# Design review: a nanobody against Symmachiella dihydrolipoamide acetyltransferase

The starting design is a nanobody (VHH) that lays its CDR2 alongside a strand of the target, dihydrolipoamide acetyltransferase from Symmachiella. The target sequence may represent a single domain of that protein.

Starting design: QVQLVESGGGLVQPGGSLRLSCAASGFTSSIGLVAWFRQAPGKEREGVSWLSRELAVTTYVDSVKDRFTISRHNANNTVYLQMNMLKPEDTAIYYCAAIPTSDFGFGVEDFDYWGQGTQVTVSS

Target: MAVAIVVPQLGLEGQPLQVSLWFVDVGQEVLAGDRLVEVMLPGMTFDISASCNGTLAAIDVREGASIAEGETLGKIHPA

All structures and effects described here are computed predictions, with no binding measurements behind them. Numbering runs sequentially along each chain and follows no antibody scheme.

Binder A56, T58, Y60 and D62 form backbone-to-backbone hydrogen bonds with target S49, D47, T45 and G43, respectively. Beside this ladder, binder V57, T59, F104 and F106 cover a nonpolar patch made of target P8, L10, L12, M44 and F46. Binder K65 forms a salt bridge with target E38, which also lies near the like-charged binder D66.

## CDR2 along the target strand

The first mutant carries A56L. The original alanine shares a backbone hydrogen bond with target S49 and rests against that residue. The replacement is predicted to boost binding, and this mutant becomes the working design, the basis for further changes and comparisons. Leucine keeps both interactions and reaches target S51, while binder V57 gains contact with target L10. The longer side chain probably covers the end of the strand more fully.

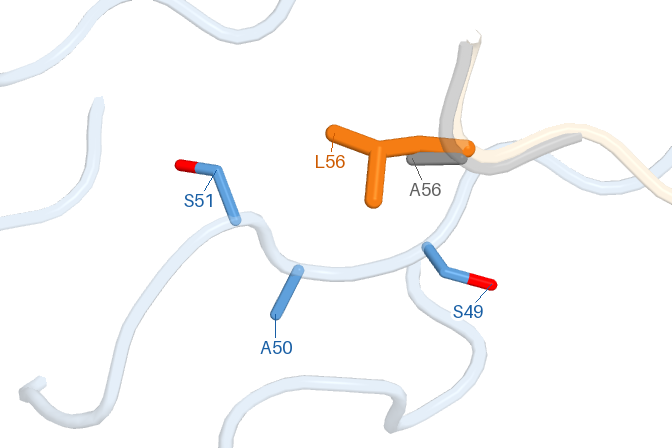
Binder A56L beside target S49, A50 and S51, with the old side chain in gray, the new one in orange and target residues in blue. Here and below, any dashes link polar atoms that lie close in one sampled model; the discussion ignores those that don't recur across predictions.

L56T puts a short, polar, β-branched residue in place of the leucine that touches target S49 and S51. Predicted binding is greatly diminished, so L56 stays. The mutant cannot be placed reliably on the target, which leaves no contacts to inspect, but lost nonpolar reach is a plausible cause.

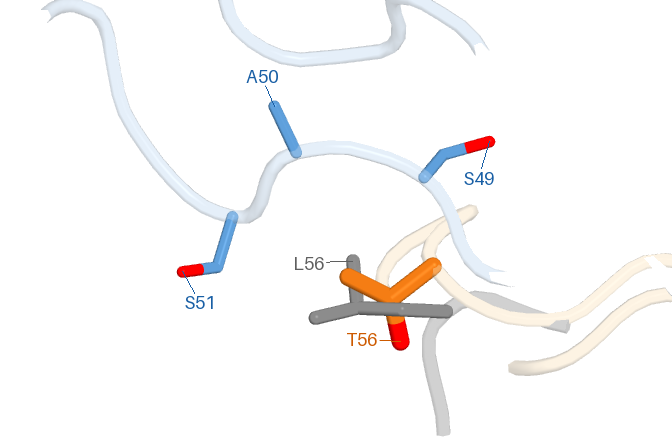
Binder L56T with target S49, A50 and S51.

Binder T59 lies against target M44 and F46, and T59H gives it an imidazole ring. This is predicted to diminish binding sharply and is not kept. No dependable model of the complex emerges. Histidine's polar ring nitrogens may be costly to bury between a methionine and a phenylalanine.

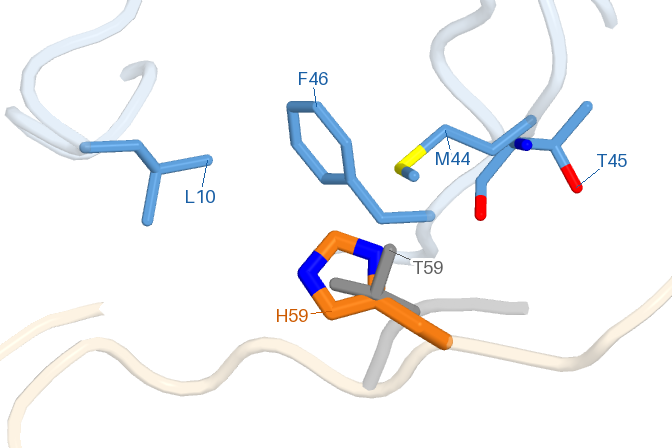
Binder T59H with target L10, M44, T45 and F46.

Back at the leucine that meets target S49 and S51, L56S introduces a small side chain with a hydroxyl. Binding is predicted to diminish steeply, and the working design keeps leucine. Serine preserves the backbone bond and the contact with target S49 but no longer reaches S51. With the threonine result, this suggests that the site prefers a larger, nonpolar group.

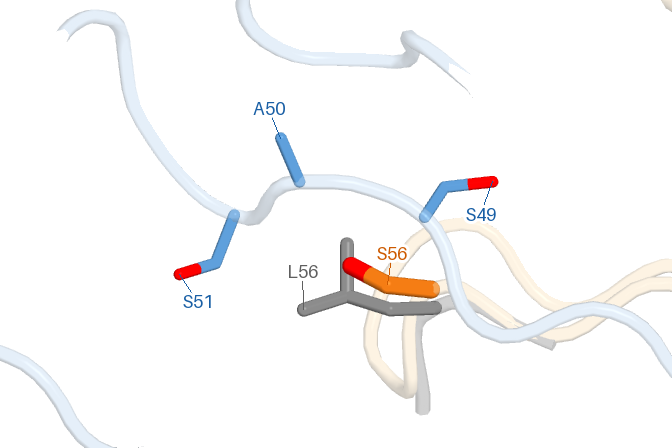
Binder L56S with target S49, A50 and S51.

## CDR3 and the loop around target L10

F104E places an acid where a binder phenylalanine leans on target L10. The replacement is predicted to diminish binding and is set aside. Glutamate touches target Q9 and L10, and L10 gains contact with binder F106 while losing it with V57. The position remains in the interface, but a carboxylate is probably a poorer cover for leucine than an aromatic ring.

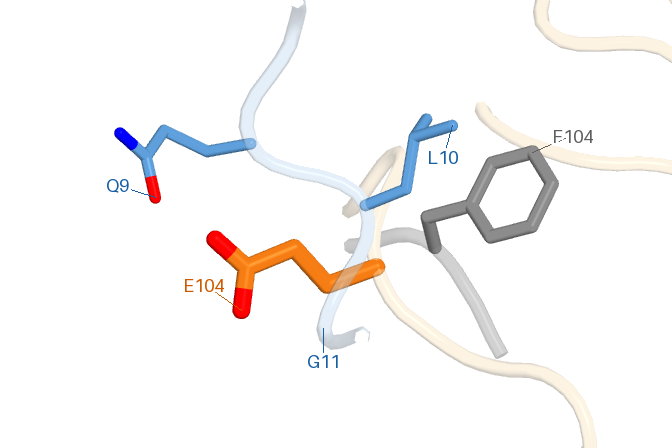
Binder F104E with target Q9, L10 and G11.

The nearby binder F106 spans target L12 and M44, and F106A cuts it back to a methyl group. The prediction is for greatly diminished binding, so F106 remains. The mutant has no trustworthy bound arrangement. The ring's former contacts suggest that it steadies the complex by bridging the target's loop and strand.

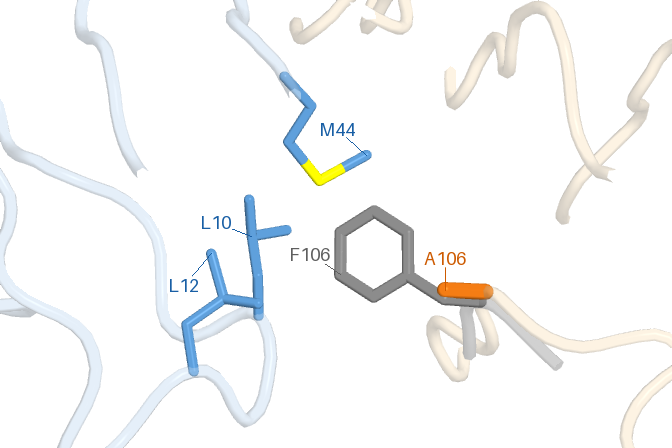
Binder F106A with target L10, L12 and M44.

## The middle of the paired strands

Binder T58 meets the target through a backbone hydrogen bond to D47, and T58Y adds a large aromatic side chain there. This mutant is predicted to diminish binding and is not carried forward. The bond survives, and binder L56 gains a further hydrogen bond to target S49. However, binder V57 loses target L10 and F46, and binder T59 loses target M44. Accommodating tyrosine seems to shift its neighbors away from the nonpolar patch.

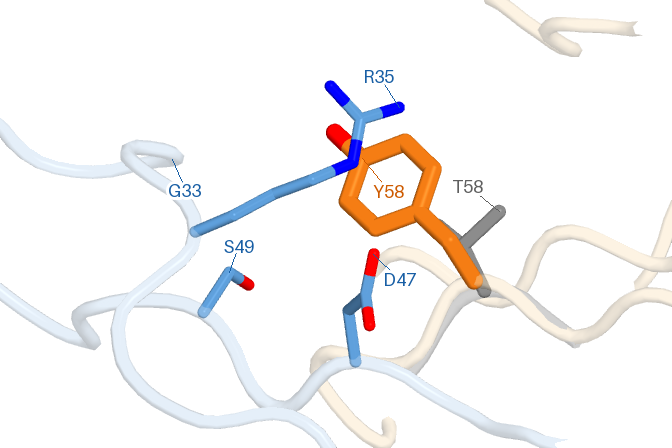
Binder T58Y with target G33, R35, D47 and S49.

V57E charges a binder position that nestles among target P8, L10 and F46. It is predicted to diminish binding severely, and valine is retained. The position of the mutant on the target is too uncertain to interpret. A likely cause is the cost of stripping water from a carboxylate in a nonpolar site with no positive partner.

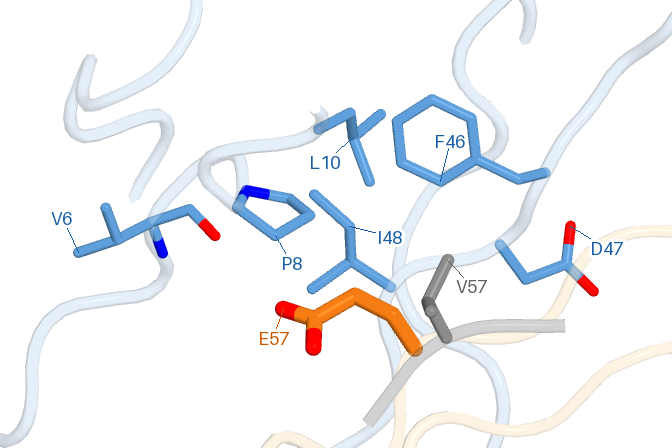
Binder V57E with target V6, P8, L10, F46, D47 and I48.

## The rim near target P8

Binder L55 only grazes target P8, Q9 and L10. L55F enlarges it to an aromatic ring, a change predicted to diminish binding greatly, and the working design stands. Phenylalanine actually makes fuller contact with target P8 and L10, so the contacts do not explain the loss.

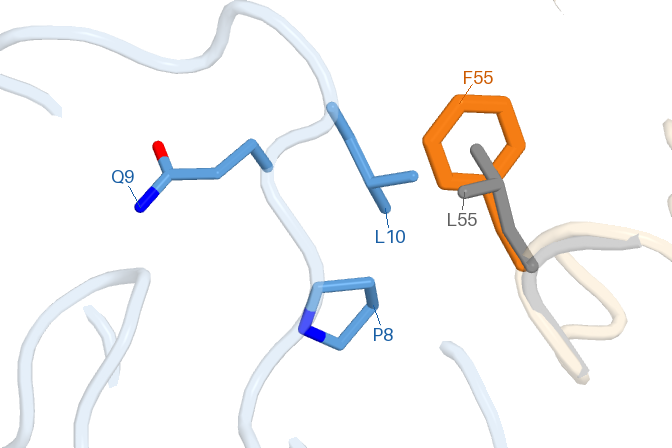
Binder L55F with target P8, Q9 and L10.

L55V instead shortens the leucine that skims this target loop. Here too predicted binding is much diminished, and the replacement is dropped. No reliable complex is obtained. Since both a larger and a smaller nonpolar residue fare badly, leucine's particular shape may help set the conformation of CDR2.

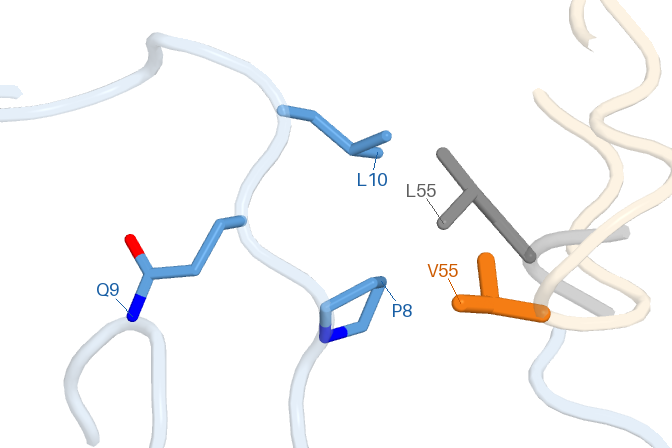
Binder L55V with target P8, Q9 and L10.

L55E exchanges the same lightly touching leucine for a flexible acid. Binding is predicted to diminish, though less than with phenylalanine or valine, and L55 stays. Glutamate leaves the loop and just brushes target S49, while binder F104 picks up target Q9 and G11. This rearrangement may offset part of the cost, and hydrophobicity alone does not account for the preferences here.

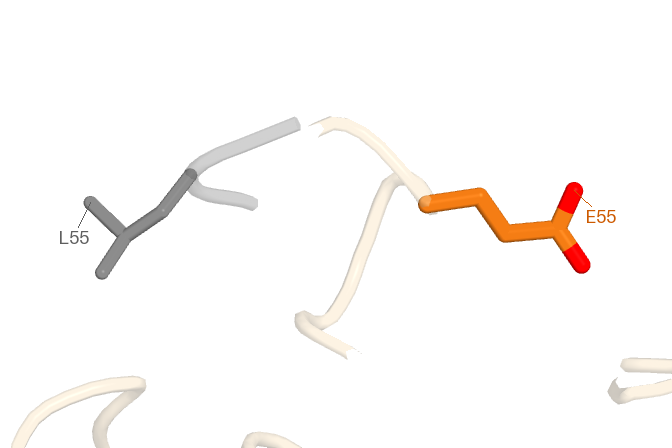
Binder L55E, with the old binder laid onto the new pose and no target residue close enough to be drawn.

## Side chains along target M44 to S51

T59I replaces the hydroxyl of the threonine lying against target M44 and F46 with an ethyl group. It is predicted to boost binding strongly, and it joins A56L in the working design. Isoleucine touches the same target residues, so the gain probably comes from better-matched chemistry: the β-branch that suits a strand remains, and a wholly nonpolar side chain now faces the patch.

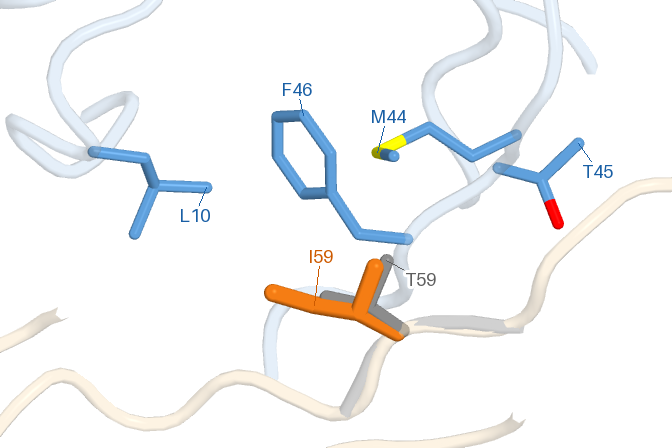
Binder T59I with target L10, M44, T45 and F46.

L56F puts a ring in place of the leucine covering target S49 and S51. Predicted binding is essentially unchanged, so leucine is kept. Phenylalanine retains the backbone pairing and the contact with target S51, and trades packing against S49 for another hydrogen bond to it. Either large nonpolar residue appears able to serve at this end of the strand.

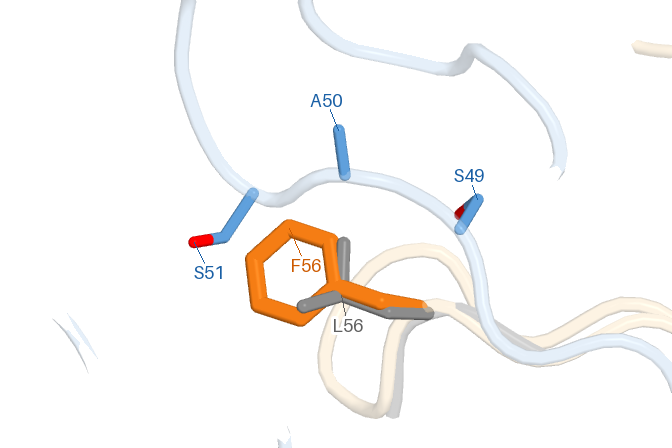
Binder L56F with target S49, A50 and S51.

With I59F, the isoleucine against target M44 and F46 becomes aromatic. This leaves predicted binding about level, and I59 stays. The ring holds both contacts and adds target L10, which binder V57 gives up, while binder L55 settles against target P8. These shifts may roughly cancel. Room for phenylalanine also suggests that histidine's difficulty is polarity more than size.

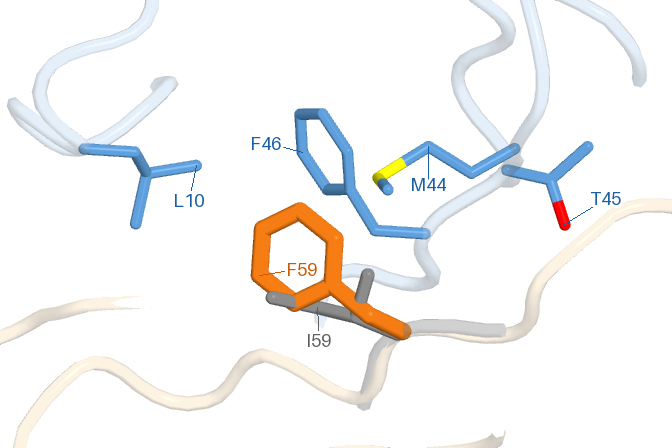
Binder I59F with target L10, M44, T45 and F46.

V57L lengthens the valine seated among target P8, L10 and F46 by a carbon. The replacement is predicted to diminish binding heavily and is not adopted. Leucine keeps all those partners and adds target I48, so the contacts alone offer no explanation. It may overfill a snug site, or lack the strand preference that valine's β-branch provides.

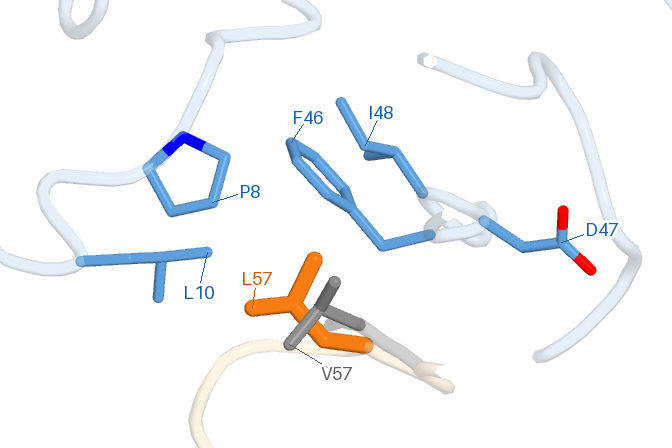
Binder V57L with target P8, L10, F46, D47 and I48.

T58N swaps the threonine whose backbone pairs with target D47 for another compact polar residue. No appreciable change in binding is predicted, and threonine remains. Asparagine makes the same hydrogen bond. The position seems to work mainly through its backbone, accepting a modest side chain more readily than tyrosine's bulk.

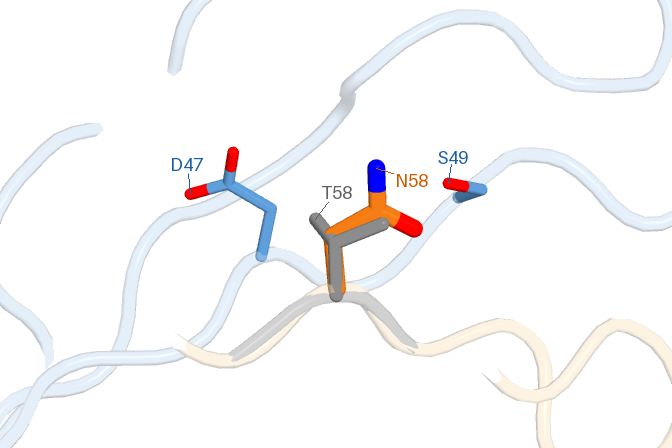
Binder T58N with target D47 and S49.

## The whole interface

The best design overall carries A56L and T59I. Its interface is modelled with confidence, and the pair of replacements is predicted to boost binding greatly over the start.

Final design: QVQLVESGGGLVQPGGSLRLSCAASGFTSSIGLVAWFRQAPGKEREGVSWLSRELLVTIYVDSVKDRFTISRHNANNTVYLQMNMLKPEDTAIYYCAAIPTSDFGFGVEDFDYWGQGTQVTVSS

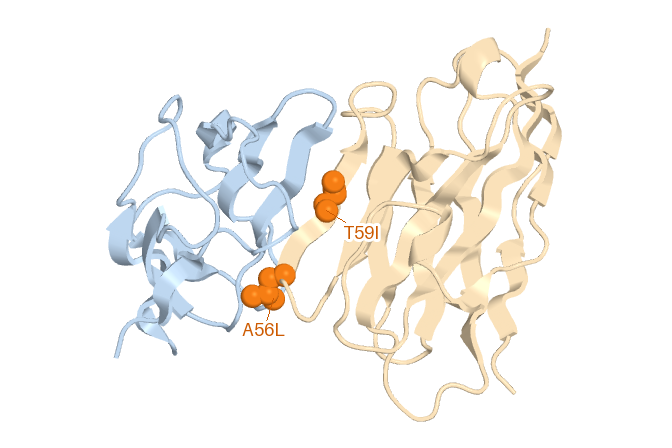
The final complex, with the target in pale blue, the binder in pale orange and the changed side chains, L56 and I59, as orange spheres.

The predictions favor a binder that pairs its backbone with target G43 to S49 and covers the adjacent patch with well-fitted nonpolar side chains. Binder position 56 does best with leucine or phenylalanine, long enough to reach target S51. Position 57 favors valine against target P8, L10 and F46, and position 59 favors isoleucine or phenylalanine against target M44 and F46. Position 58 accepts threonine or asparagine. Binder L55 is best left alone, as are F104 and F106 over target L10, L12 and M44. The framework contacts from binder Y60, D62 and K65 persist, but their contribution is untested.

On the binder, the predictions argue against small polar residues at 56, acids at 57 or 104, histidine at 59, tyrosine at 58 and removal of the ring at 106. They also disfavor extra bulk at 55 and 57, even where it adds contact with the target.